# Fitting a nanobody to a Peribacillus helix-turn-helix regulator

The chemical problem at this site is that hydrophobic and aromatic side chains lie beside loops full of polar groups. A binder has to cover the greasy surface closely without burying a charge or stripping water from a group that it cannot hydrogen-bond. The target is a helix-turn-helix transcriptional regulator from Peribacillus, possibly just one domain of it, and the binder is a 122-residue nanobody.

Target sequence: MKIEVGSVINELRIKQNLTREELAKDICEPITLLDYERSISSPTIDELGLLADKLKVDLSYFFTTKNEPIYNYIETIKLLINRYKRTLNYEAIYEIV

Starting nanobody: EVQLVESGGGVVQPGGSLRLSCAASGFSSIILVTYWYRQAAGIERELIASITRGGSTNYVDSVKGRFTISRDNSENTMYLQMNSLRAEDTGLYYCASFIVLYSEGNKVKAYWGQGTLVTVSS

Predicted complex (target, then binder):
Amino acid sequence: MKIEVGSVINELRIKQNLTREELAKDICEPITLLDYERSISSPTIDELGLLADKLKVDLSYFFTTKNEPIYNYIETIKLLINRYKRTLNYEAIYEIV
Amino acid sequence: EVQLVESGGGVVQPGGSLRLSCAASGFSSIILVTYWYRQAAGIERELIASITRGGSTNYVDSVKGRFTISRDNSENTMYLQMNSLRAEDTGLYYCASFIVLYSEGNKVKAYWGQGTLVTVSS
């Protein structure tokens, strides 16, 4: 078992259907982001913070254990609420809450 | 160079206690989170506890109420207090941390210690 931030970045990016170009914009070069995702190099704490903002998670998401069922459930709800807010579908938001 | 060093392992009877330490060396660094893992013979390494820089802790069910993870005020040393030890707690205990390296432009890197052996024998 490895602890690393790169695989988490990759998983979140793919789940949100973002290209590396889209995610890396104003943060780093897309090739550098690929290196981060493959754990060939490490992001700075500032870069990781900016990536977390674009990926709609708190910075702490990268460091919290993924084995806690309630944590995973809460993060899933946050992603769904943000998705519905982006579509401006307030009726759907009320149904989830 | 940042290095994590575990200590405090040893042989203890069932029901006994041990305190493991995980000391980080490295002048220009910040520890963001520390994990304790254990590995029994023939079993995959399992996460058992974690503590963040802000003090949030998490434990797996098998150790809740018996183990306590903590850190000192300097935030350079983390501890795992293990009480009411059982034979199934026997194994190699590792600490791991995400650390910000000032000397490398604030890169966030993961480090593992070498492990410290805990033997609970009747």

All structures here are computed, and every verdict on binding comes from a predicted score for the interface, not a measurement. Numbering runs sequentially along each chain and follows no antibody scheme.

In the starting model, the nanobody's CDR1 gathers around target Phe63, its framework touches target Met1, Ile3 and Thr65, and its CDR3 reaches from the target's N-terminus to Ser42, Pro43 and Ile45. Each trial mutates the best nanobody so far, called the parent, and is compared with it.

## Trial 1: Leu32Val/Ala96Met

Leu32Val/Ala96Met is predicted to weaken binding. In the parent, Leu32 of CDR1 rests against target Phe63, while Ala96 of CDR3 only grazes target Ile3. The variant cannot be placed reliably, so its contacts are unknown. Valine may be too short or methionine too bulky, but the pair does not separate these possibilities. The starting design remains the parent.

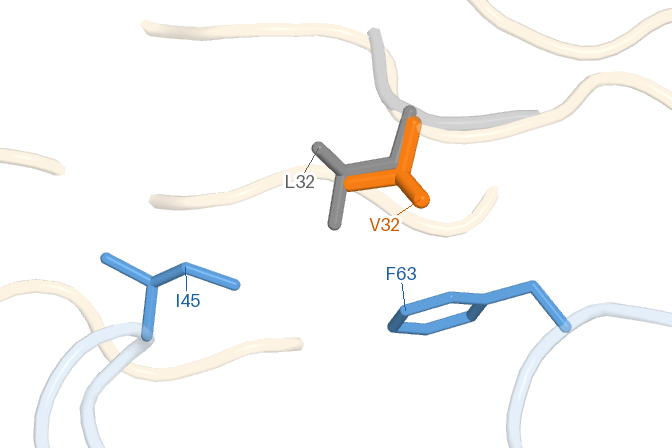
Leu32Val is shown near target Ile45 and Phe63, with the old side chain gray, the new one orange and target residues blue. Each close-up shows one of several predicted models, with close polar atoms joined by dashes; the text goes by what most predictions agree on, which may be fewer bonds.

## Trial 2: Ser97Val

With Ser97Val, predicted affinity is essentially unchanged. This CDR3 serine has only a glancing contact with target Ile3, and valine finds no consistent partner. The extra hydrophobic surface apparently has nothing on the target to cover, and serine stays.

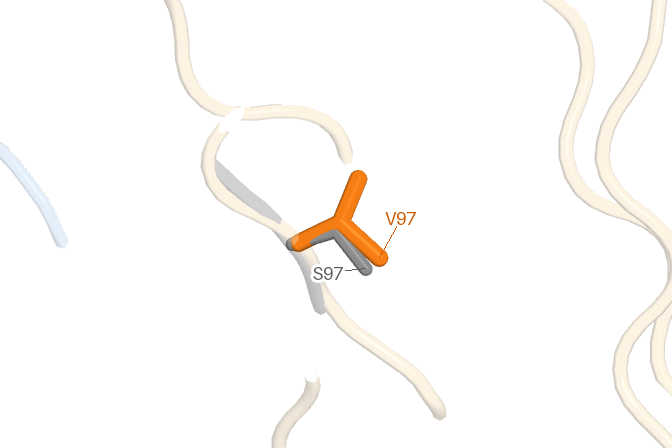
A close view shows Ser97Val in the nanobody.

## Trial 3: Lys107Glu

Predicted affinity falls sharply with Lys107Glu. The CDR3 lysine lies against target Ser42 and hydrogen-bonds to its backbone, whereas the variant has no dependable binding geometry. Glutamate reverses the charge and cannot donate a side-chain hydrogen bond, and either difference could matter. Lysine is kept.

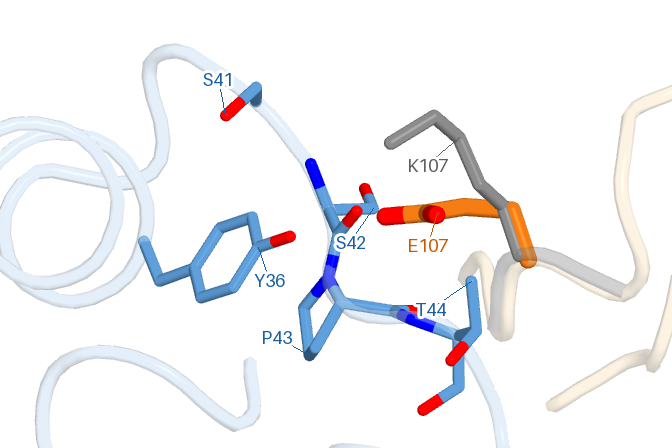
Lys107Glu appears beside target Ser41, Ser42, Pro43 and Thr44.

## Trial 4: Ser50Gln

Ser50Gln is predicted to stabilize the complex. Serine at this CDR2 position makes no regular contact, while the longer glutamine just reaches target Phe63, Thr64 and Thr65. Nanobody Tyr35 also gains packing against target Phe63. An amide plausibly suits the threonine-bearing loop, although contacts this light leave room for an indirect effect. The variant becomes the parent.

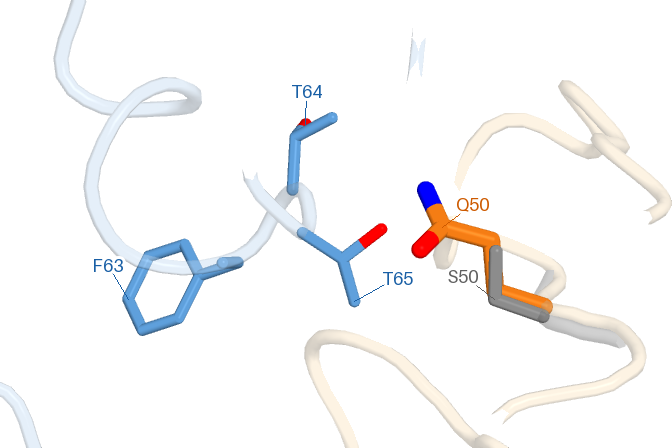
Ser50Gln is drawn with target Phe63, Thr64 and Thr65.

## Trial 5: Lys107His

The modelled interaction gets weaker with Lys107His. Histidine keeps the hydrogen bond to the backbone of target Ser42 and leans on Thr44. The nanobody shifts, bringing its Gln50 against target Thr64 and its Tyr102 against target Tyr90.

These added contacts do not explain the loss. Charge might, since positive lysine does best, mostly neutral histidine costs something and negative glutamate costs much more. The parent is unchanged.

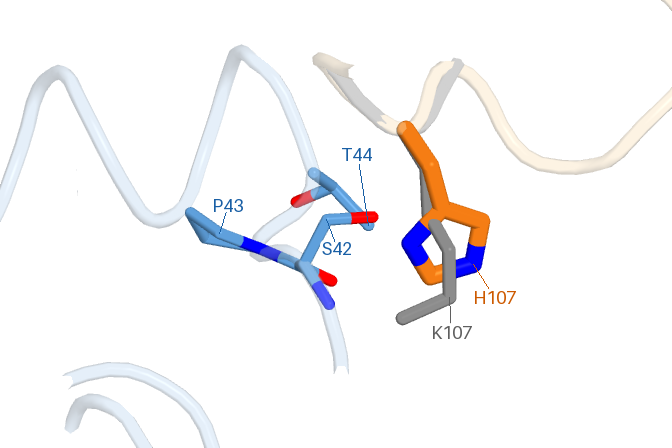
Lys107His is shown alongside target Ser42, Pro43 and Thr44.

## Trial 6: Tyr35Lys/Phe98Lys

Tyr35Lys/Phe98Lys is predicted to destabilize the complex severely. Tyr35 of CDR1 covers target Ile3 and Phe63 and hydrogen-bonds to the Phe63 backbone. Phe98 of CDR3 sits against target Ile3, Glu4, Val5 and Phe63. With both rings replaced, no convincing complex emerges. Burying charges on this largely nonpolar patch is probably costly, though the blame cannot be divided between the mutations. Both are dropped.

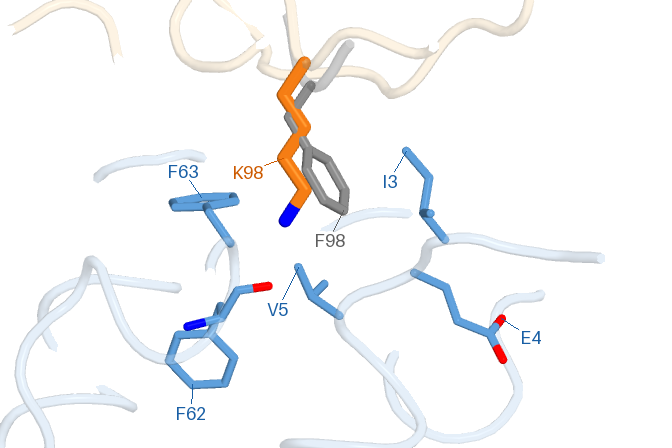
Phe98Lys is pictured among target Ile3, Glu4, Val5, Phe62 and Phe63.

## Trial 7: Gly105Tyr

By the score, Gly105Tyr is inferior to the parent. Glycine and tyrosine alike only brush target Thr44, so the contacts offer no explanation. CDR3 may need a backbone conformation here that glycine adopts more easily. Glycine stays.

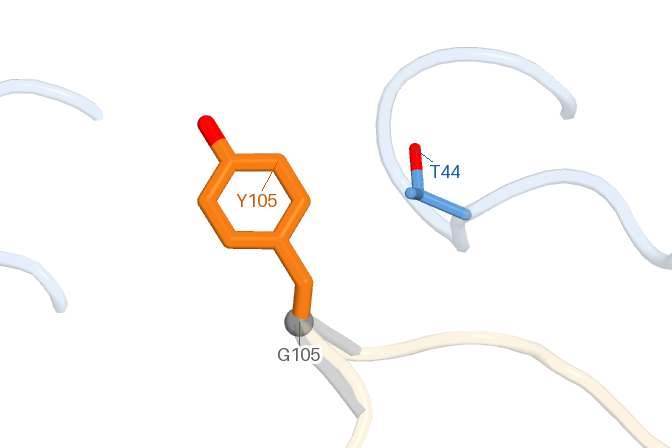
Gly105Tyr appears next to target Thr44.

## Trial 8: Asn106Gly/Lys109Ala

Predicted affinity falls with Asn106Gly/Lys109Ala, both in CDR3. Glycine preserves the main-chain hydrogen bond from position 106 to target Ile45, but alanine loses most of the lysine's contact with target Ser42. The nanobody moves, and its Ile30, Leu32 and Tyr102 meet target Leu80, Ile77 and Tyr84, respectively. A floppier loop, lost packing or lost charge could outweigh those gains. Neither mutation is carried forward.

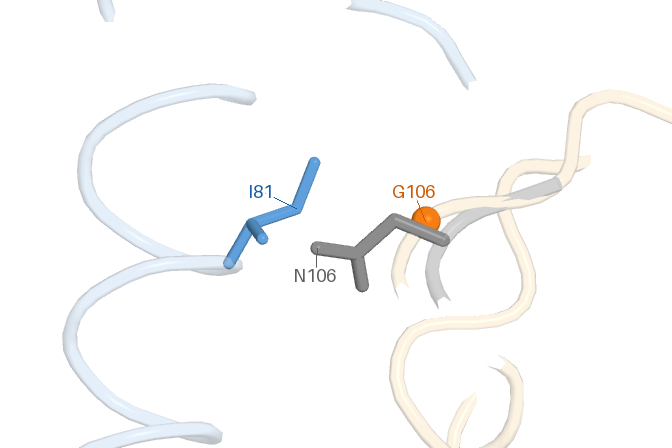
Asn106Gly is shown with target Ile81.

## Trial 9: Phe98Leu

Phe98Leu makes the modelled interaction much weaker. Leucine still reaches target Phe63 but gives up Ile3, Glu4 and Val5. Nanobody Val108 also leaves target Phe63, while nanobody Asn58 picks up target Glu68. This single mutation suggests that hydrophobicity alone is insufficient: the broad ring seems necessary to bridge the target's N-terminus and Phe63. Phenylalanine is retained.

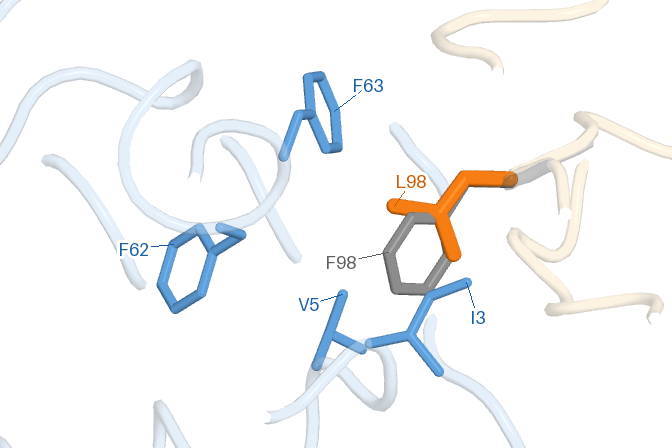
Phe98Leu is drawn beside target Ile3, Val5, Phe62 and Phe63.

## Trial 10: Ala96Leu

Ala96Leu is predicted to weaken binding greatly. Alanine makes marginal contact with target Ile3, and the leucine variant yields no trustworthy placement. Lack of room is a reasonable inference, and it would also fit the loss seen when methionine occupies this position in trial 1. The parent keeps alanine.

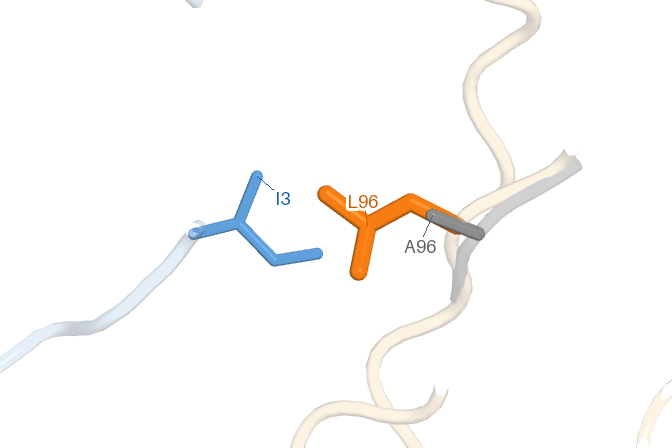
Ala96Leu is pictured near target Ile3.

## Trial 11: Phe98Ser/Asn106Thr

Phe98Ser/Asn106Thr is far inferior by the score. Serine removes the ring that spans target Ile3, Glu4, Val5 and Phe63. The model is too uncertain to show whether threonine preserves the main-chain bond to target Ile45. Given Phe98Leu, losing the ring is a likely cause, but threonine may contribute. Both mutations are discarded.

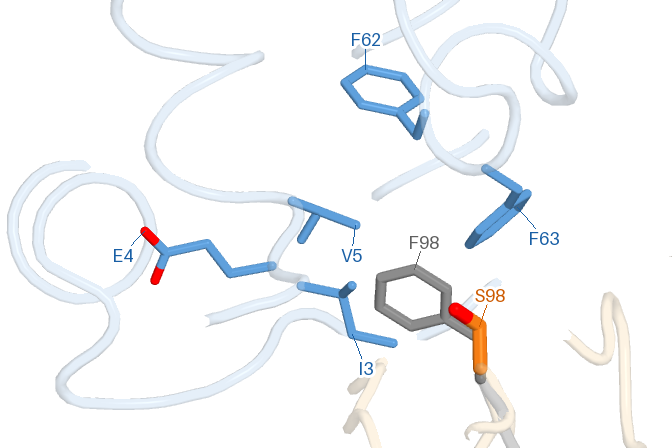
Phe98Ser appears with target Ile3, Glu4, Val5, Phe62 and Phe63.

## Trial 12: Leu32Ile/Ser56Trp

Predicted affinity rises with Leu32Ile/Ser56Trp. Isoleucine keeps the leucine's contact with target Phe63 and adds Ile77. In CDR2, where Ser56 has no stable partner, tryptophan lies across target Thr64, Glu68 and Ile70. The nanobody repositions, placing its Thr52 on target Tyr73 and its Tyr102 on target Tyr84.

An indole can cover the carbon portions of polar residues, and isoleucine's branching may fit the neighboring helix better. Either or both could supply the gain, and both pass into the new parent.

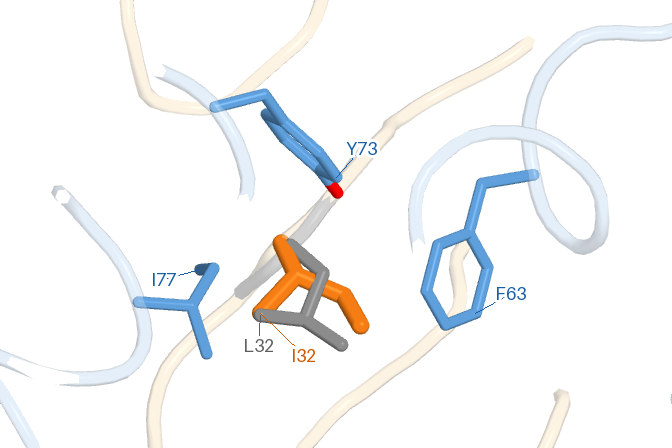
Leu32Ile is shown among target Phe63, Tyr73 and Ile77.

## Trial 13: Val100Phe

Val100Phe is predicted to destabilize the complex substantially. The CDR3 valine nestles against target Ile45, whereas the phenylalanine variant has no well-defined bound arrangement. The ring probably overfills a space suited to a compact aliphatic group. Valine stays.

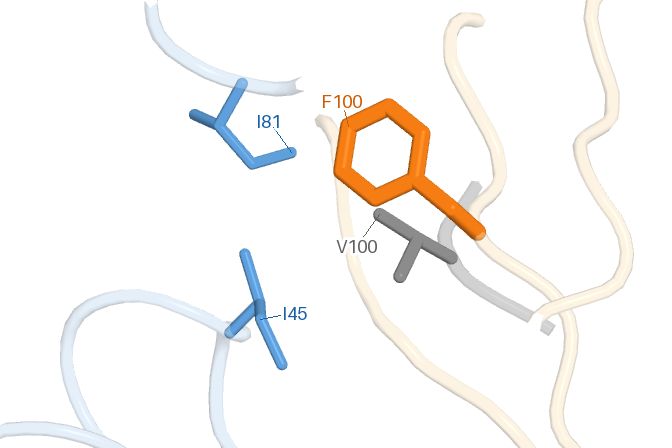
Val100Phe is drawn with target Ile45 and Ile81.

## Trial 14: Arg53Leu

The modelled interaction gets stronger with Arg53Leu. Arginine at this CDR2 position reaches target Tyr94 and Val97, while leucine settles against Tyr71, Tyr73 and Thr76. Those rings and the threonine methyl plausibly favor a compact, uncharged partner.

Nearby, nanobody Ile32 gains target Tyr73, Gln50 gains target Thr64, and Thr52 trades packing on target Tyr73 for a hydrogen bond to Glu68. Nanobody Trp56 and Val108 lose target Ile70 and Phe63, respectively. This variant is now the parent.

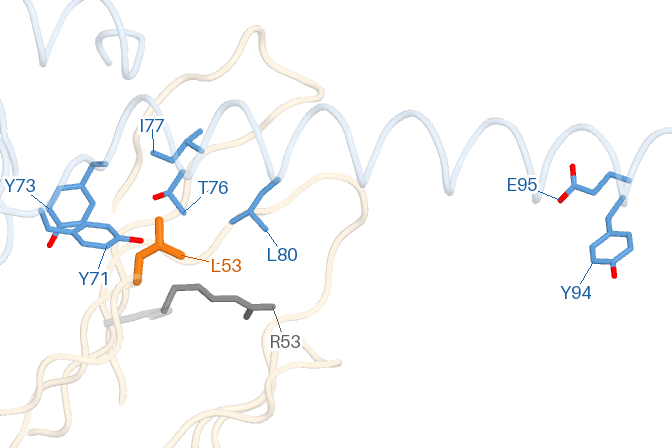
Arg53Leu is shown with target residues including Tyr71, Tyr73, Thr76 and Tyr94.

## Trial 15: Ser28Asp/Trp56Ile

With Ser28Asp/Trp56Ile, predicted affinity falls steeply. Ser28 of CDR1 touches target Tyr84 and hydrogen-bonds to it through its own backbone, but aspartate holds no lasting contact. Trp56 spreads over target Thr64, Lys66, Glu68 and Pro69, while isoleucine meets Asn72 instead.

As the nanobody shifts, its Ile30 loses target Ile81 and its Gln50 loses target Thr64 and Thr65, although its Thr52 and Val108 regain earlier contacts. Either the new charge or the missing indole could drive the disruption, and neither mutation is kept.

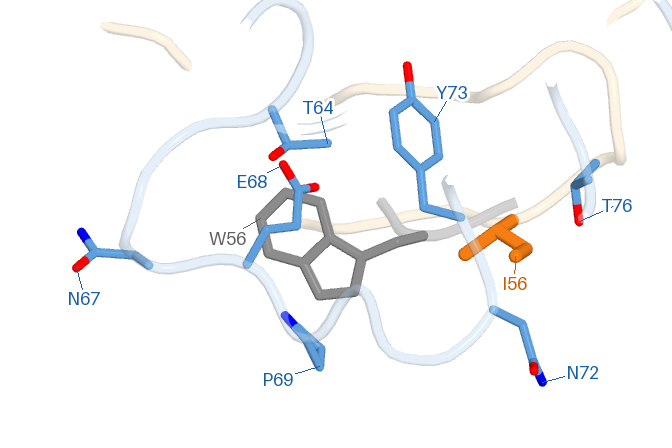
Trp56Ile appears with target residues including Thr64, Glu68, Pro69 and Asn72.

## Trial 16: Leu53Tyr

Leu53Tyr is predicted to weaken binding. Tyrosine leaves the leucine's site on target Tyr71, Tyr73 and Thr76 and contacts Leu80. Nanobody Thr52 swaps its hydrogen bond to target Glu68 for packing on Tyr73. Nanobody Ile32 and Tyr37 lose target Tyr73 and Met1, though Val108 recovers target Phe63. Like arginine, tyrosine may be too long or polar for the niche that leucine fills. Leucine remains.

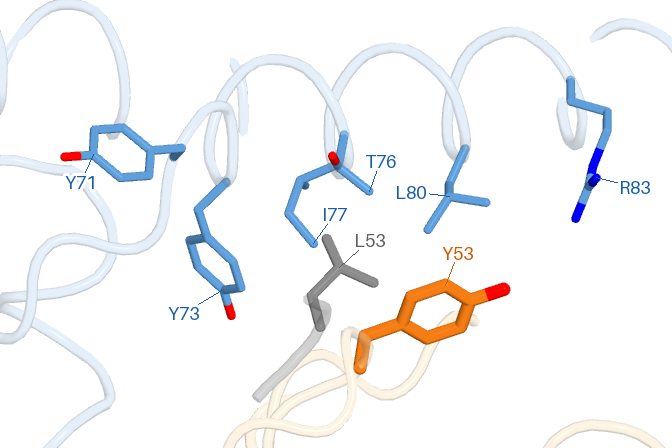
Leu53Tyr is pictured with target residues including Tyr71, Tyr73, Thr76 and Leu80.

## Trial 17: Phe27Val/Tyr102Glu

Phe27Val/Tyr102Glu is inferior by the score. Phe27 of CDR1 skims target Tyr84 and Leu88, and valine loses even that. Tyr102 of CDR3 covers target Ile81, Tyr84 and Lys85, of which glutamate keeps only Tyr84. Elsewhere the changes are mixed: for example, nanobody Trp56 regains target Ile70 while Thr52 loses target Glu68. Reduced aromatic coverage of the helix is a plausible cause, though neither mutation is isolated. The parent stands.

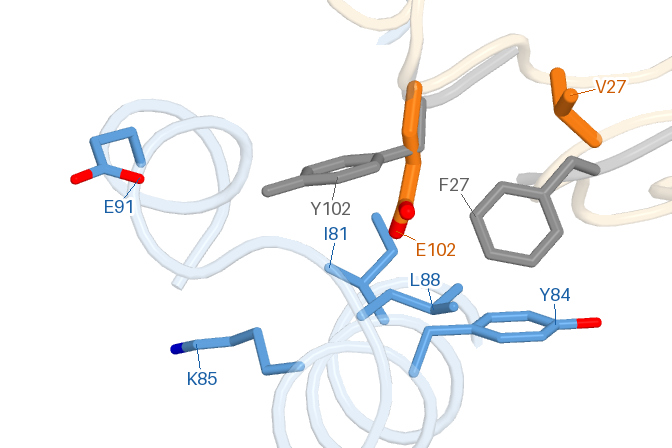
Tyr102Glu and Phe27Val are drawn with target Ile81, Tyr84, Lys85, Leu88 and Glu91.

## Trial 18: Tyr102Trp

Tyr102Trp leaves the modelled interaction about as strong as before. Tryptophan keeps the contacts with target Ile81, Tyr84 and Lys85 and extends to Leu88, while nanobody Val108 regains target Phe63. Tyrosine apparently covers the useful surface already, and it is retained.

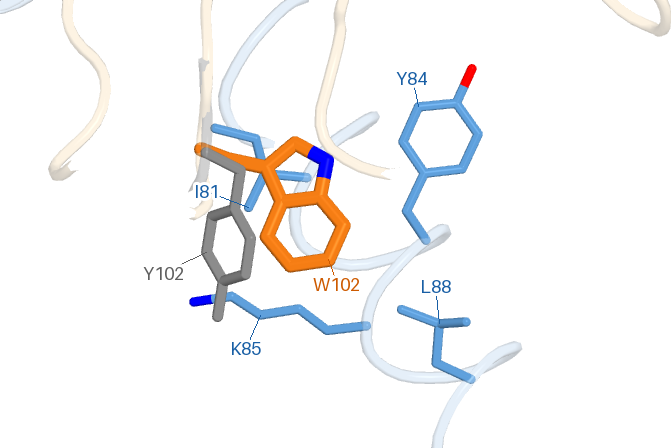
Tyr102Trp is shown against target Ile81, Tyr84, Lys85 and Leu88.

## The final design: Leu32Ile/Ser50Gln/Arg53Leu/Ser56Trp

The best design overall is the one from trial 14. It is far superior to the starting nanobody by the score, and its interface is predicted with confidence.

Final nanobody: EVQLVESGGGVVQPGGSLRLSCAASGFSSIIIVTYWYRQAAGIERELIAQITLGGWTNYVDSVKGRFTISRDNSENTMYLQMNSLRAEDTGLYYCASFIVLYSEGNKVKAYWGQGTLVTVSS

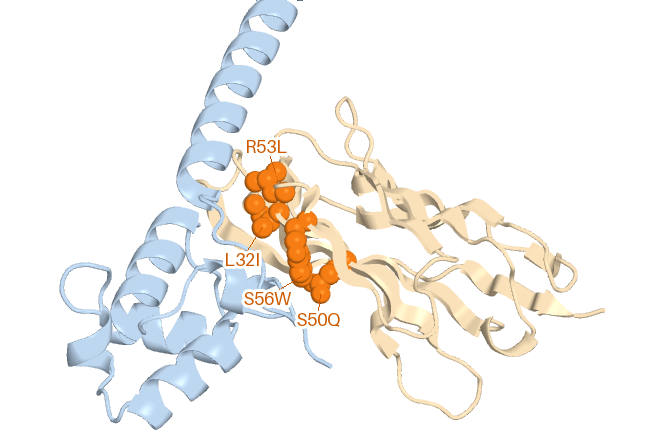
The whole final complex shows the target in pale blue, the nanobody in pale orange and the side chains that differ from the start as orange spheres.

## What this target wants from a binder

The predictions favor an aromatic center over target Ile3 and Phe63, supplied by nanobody Phe98 and Tyr35. The evidence is clearest for Phe98, where even leucine is a poor substitute. Beside it, small nonpolar residues are preferred at Ala96 and Val100. Nanobody Asn106 and Val108 add main-chain hydrogen bonds to target Ile45 and Pro43. In that stretch of CDR3, Gly105 and Lys107 outperform the replacements tried, although neither makes a firm contact in the final model.

Around this center, the predictions favor covering the target's Thr64 to Tyr71 loop and the helix that follows. That means a polar side chain with reach at nanobody position 50, medium-sized aliphatic groups at 32 and 53, a broad ring at 56, and tyrosine or tryptophan at 102. Support for Ile32 and Trp56 comes only from paired mutations.

The changes to avoid, by these predictions, are added bulk at 96, 100 or 105, a long polar residue at 53, a negative charge at 107, and any loss of the ring at 98.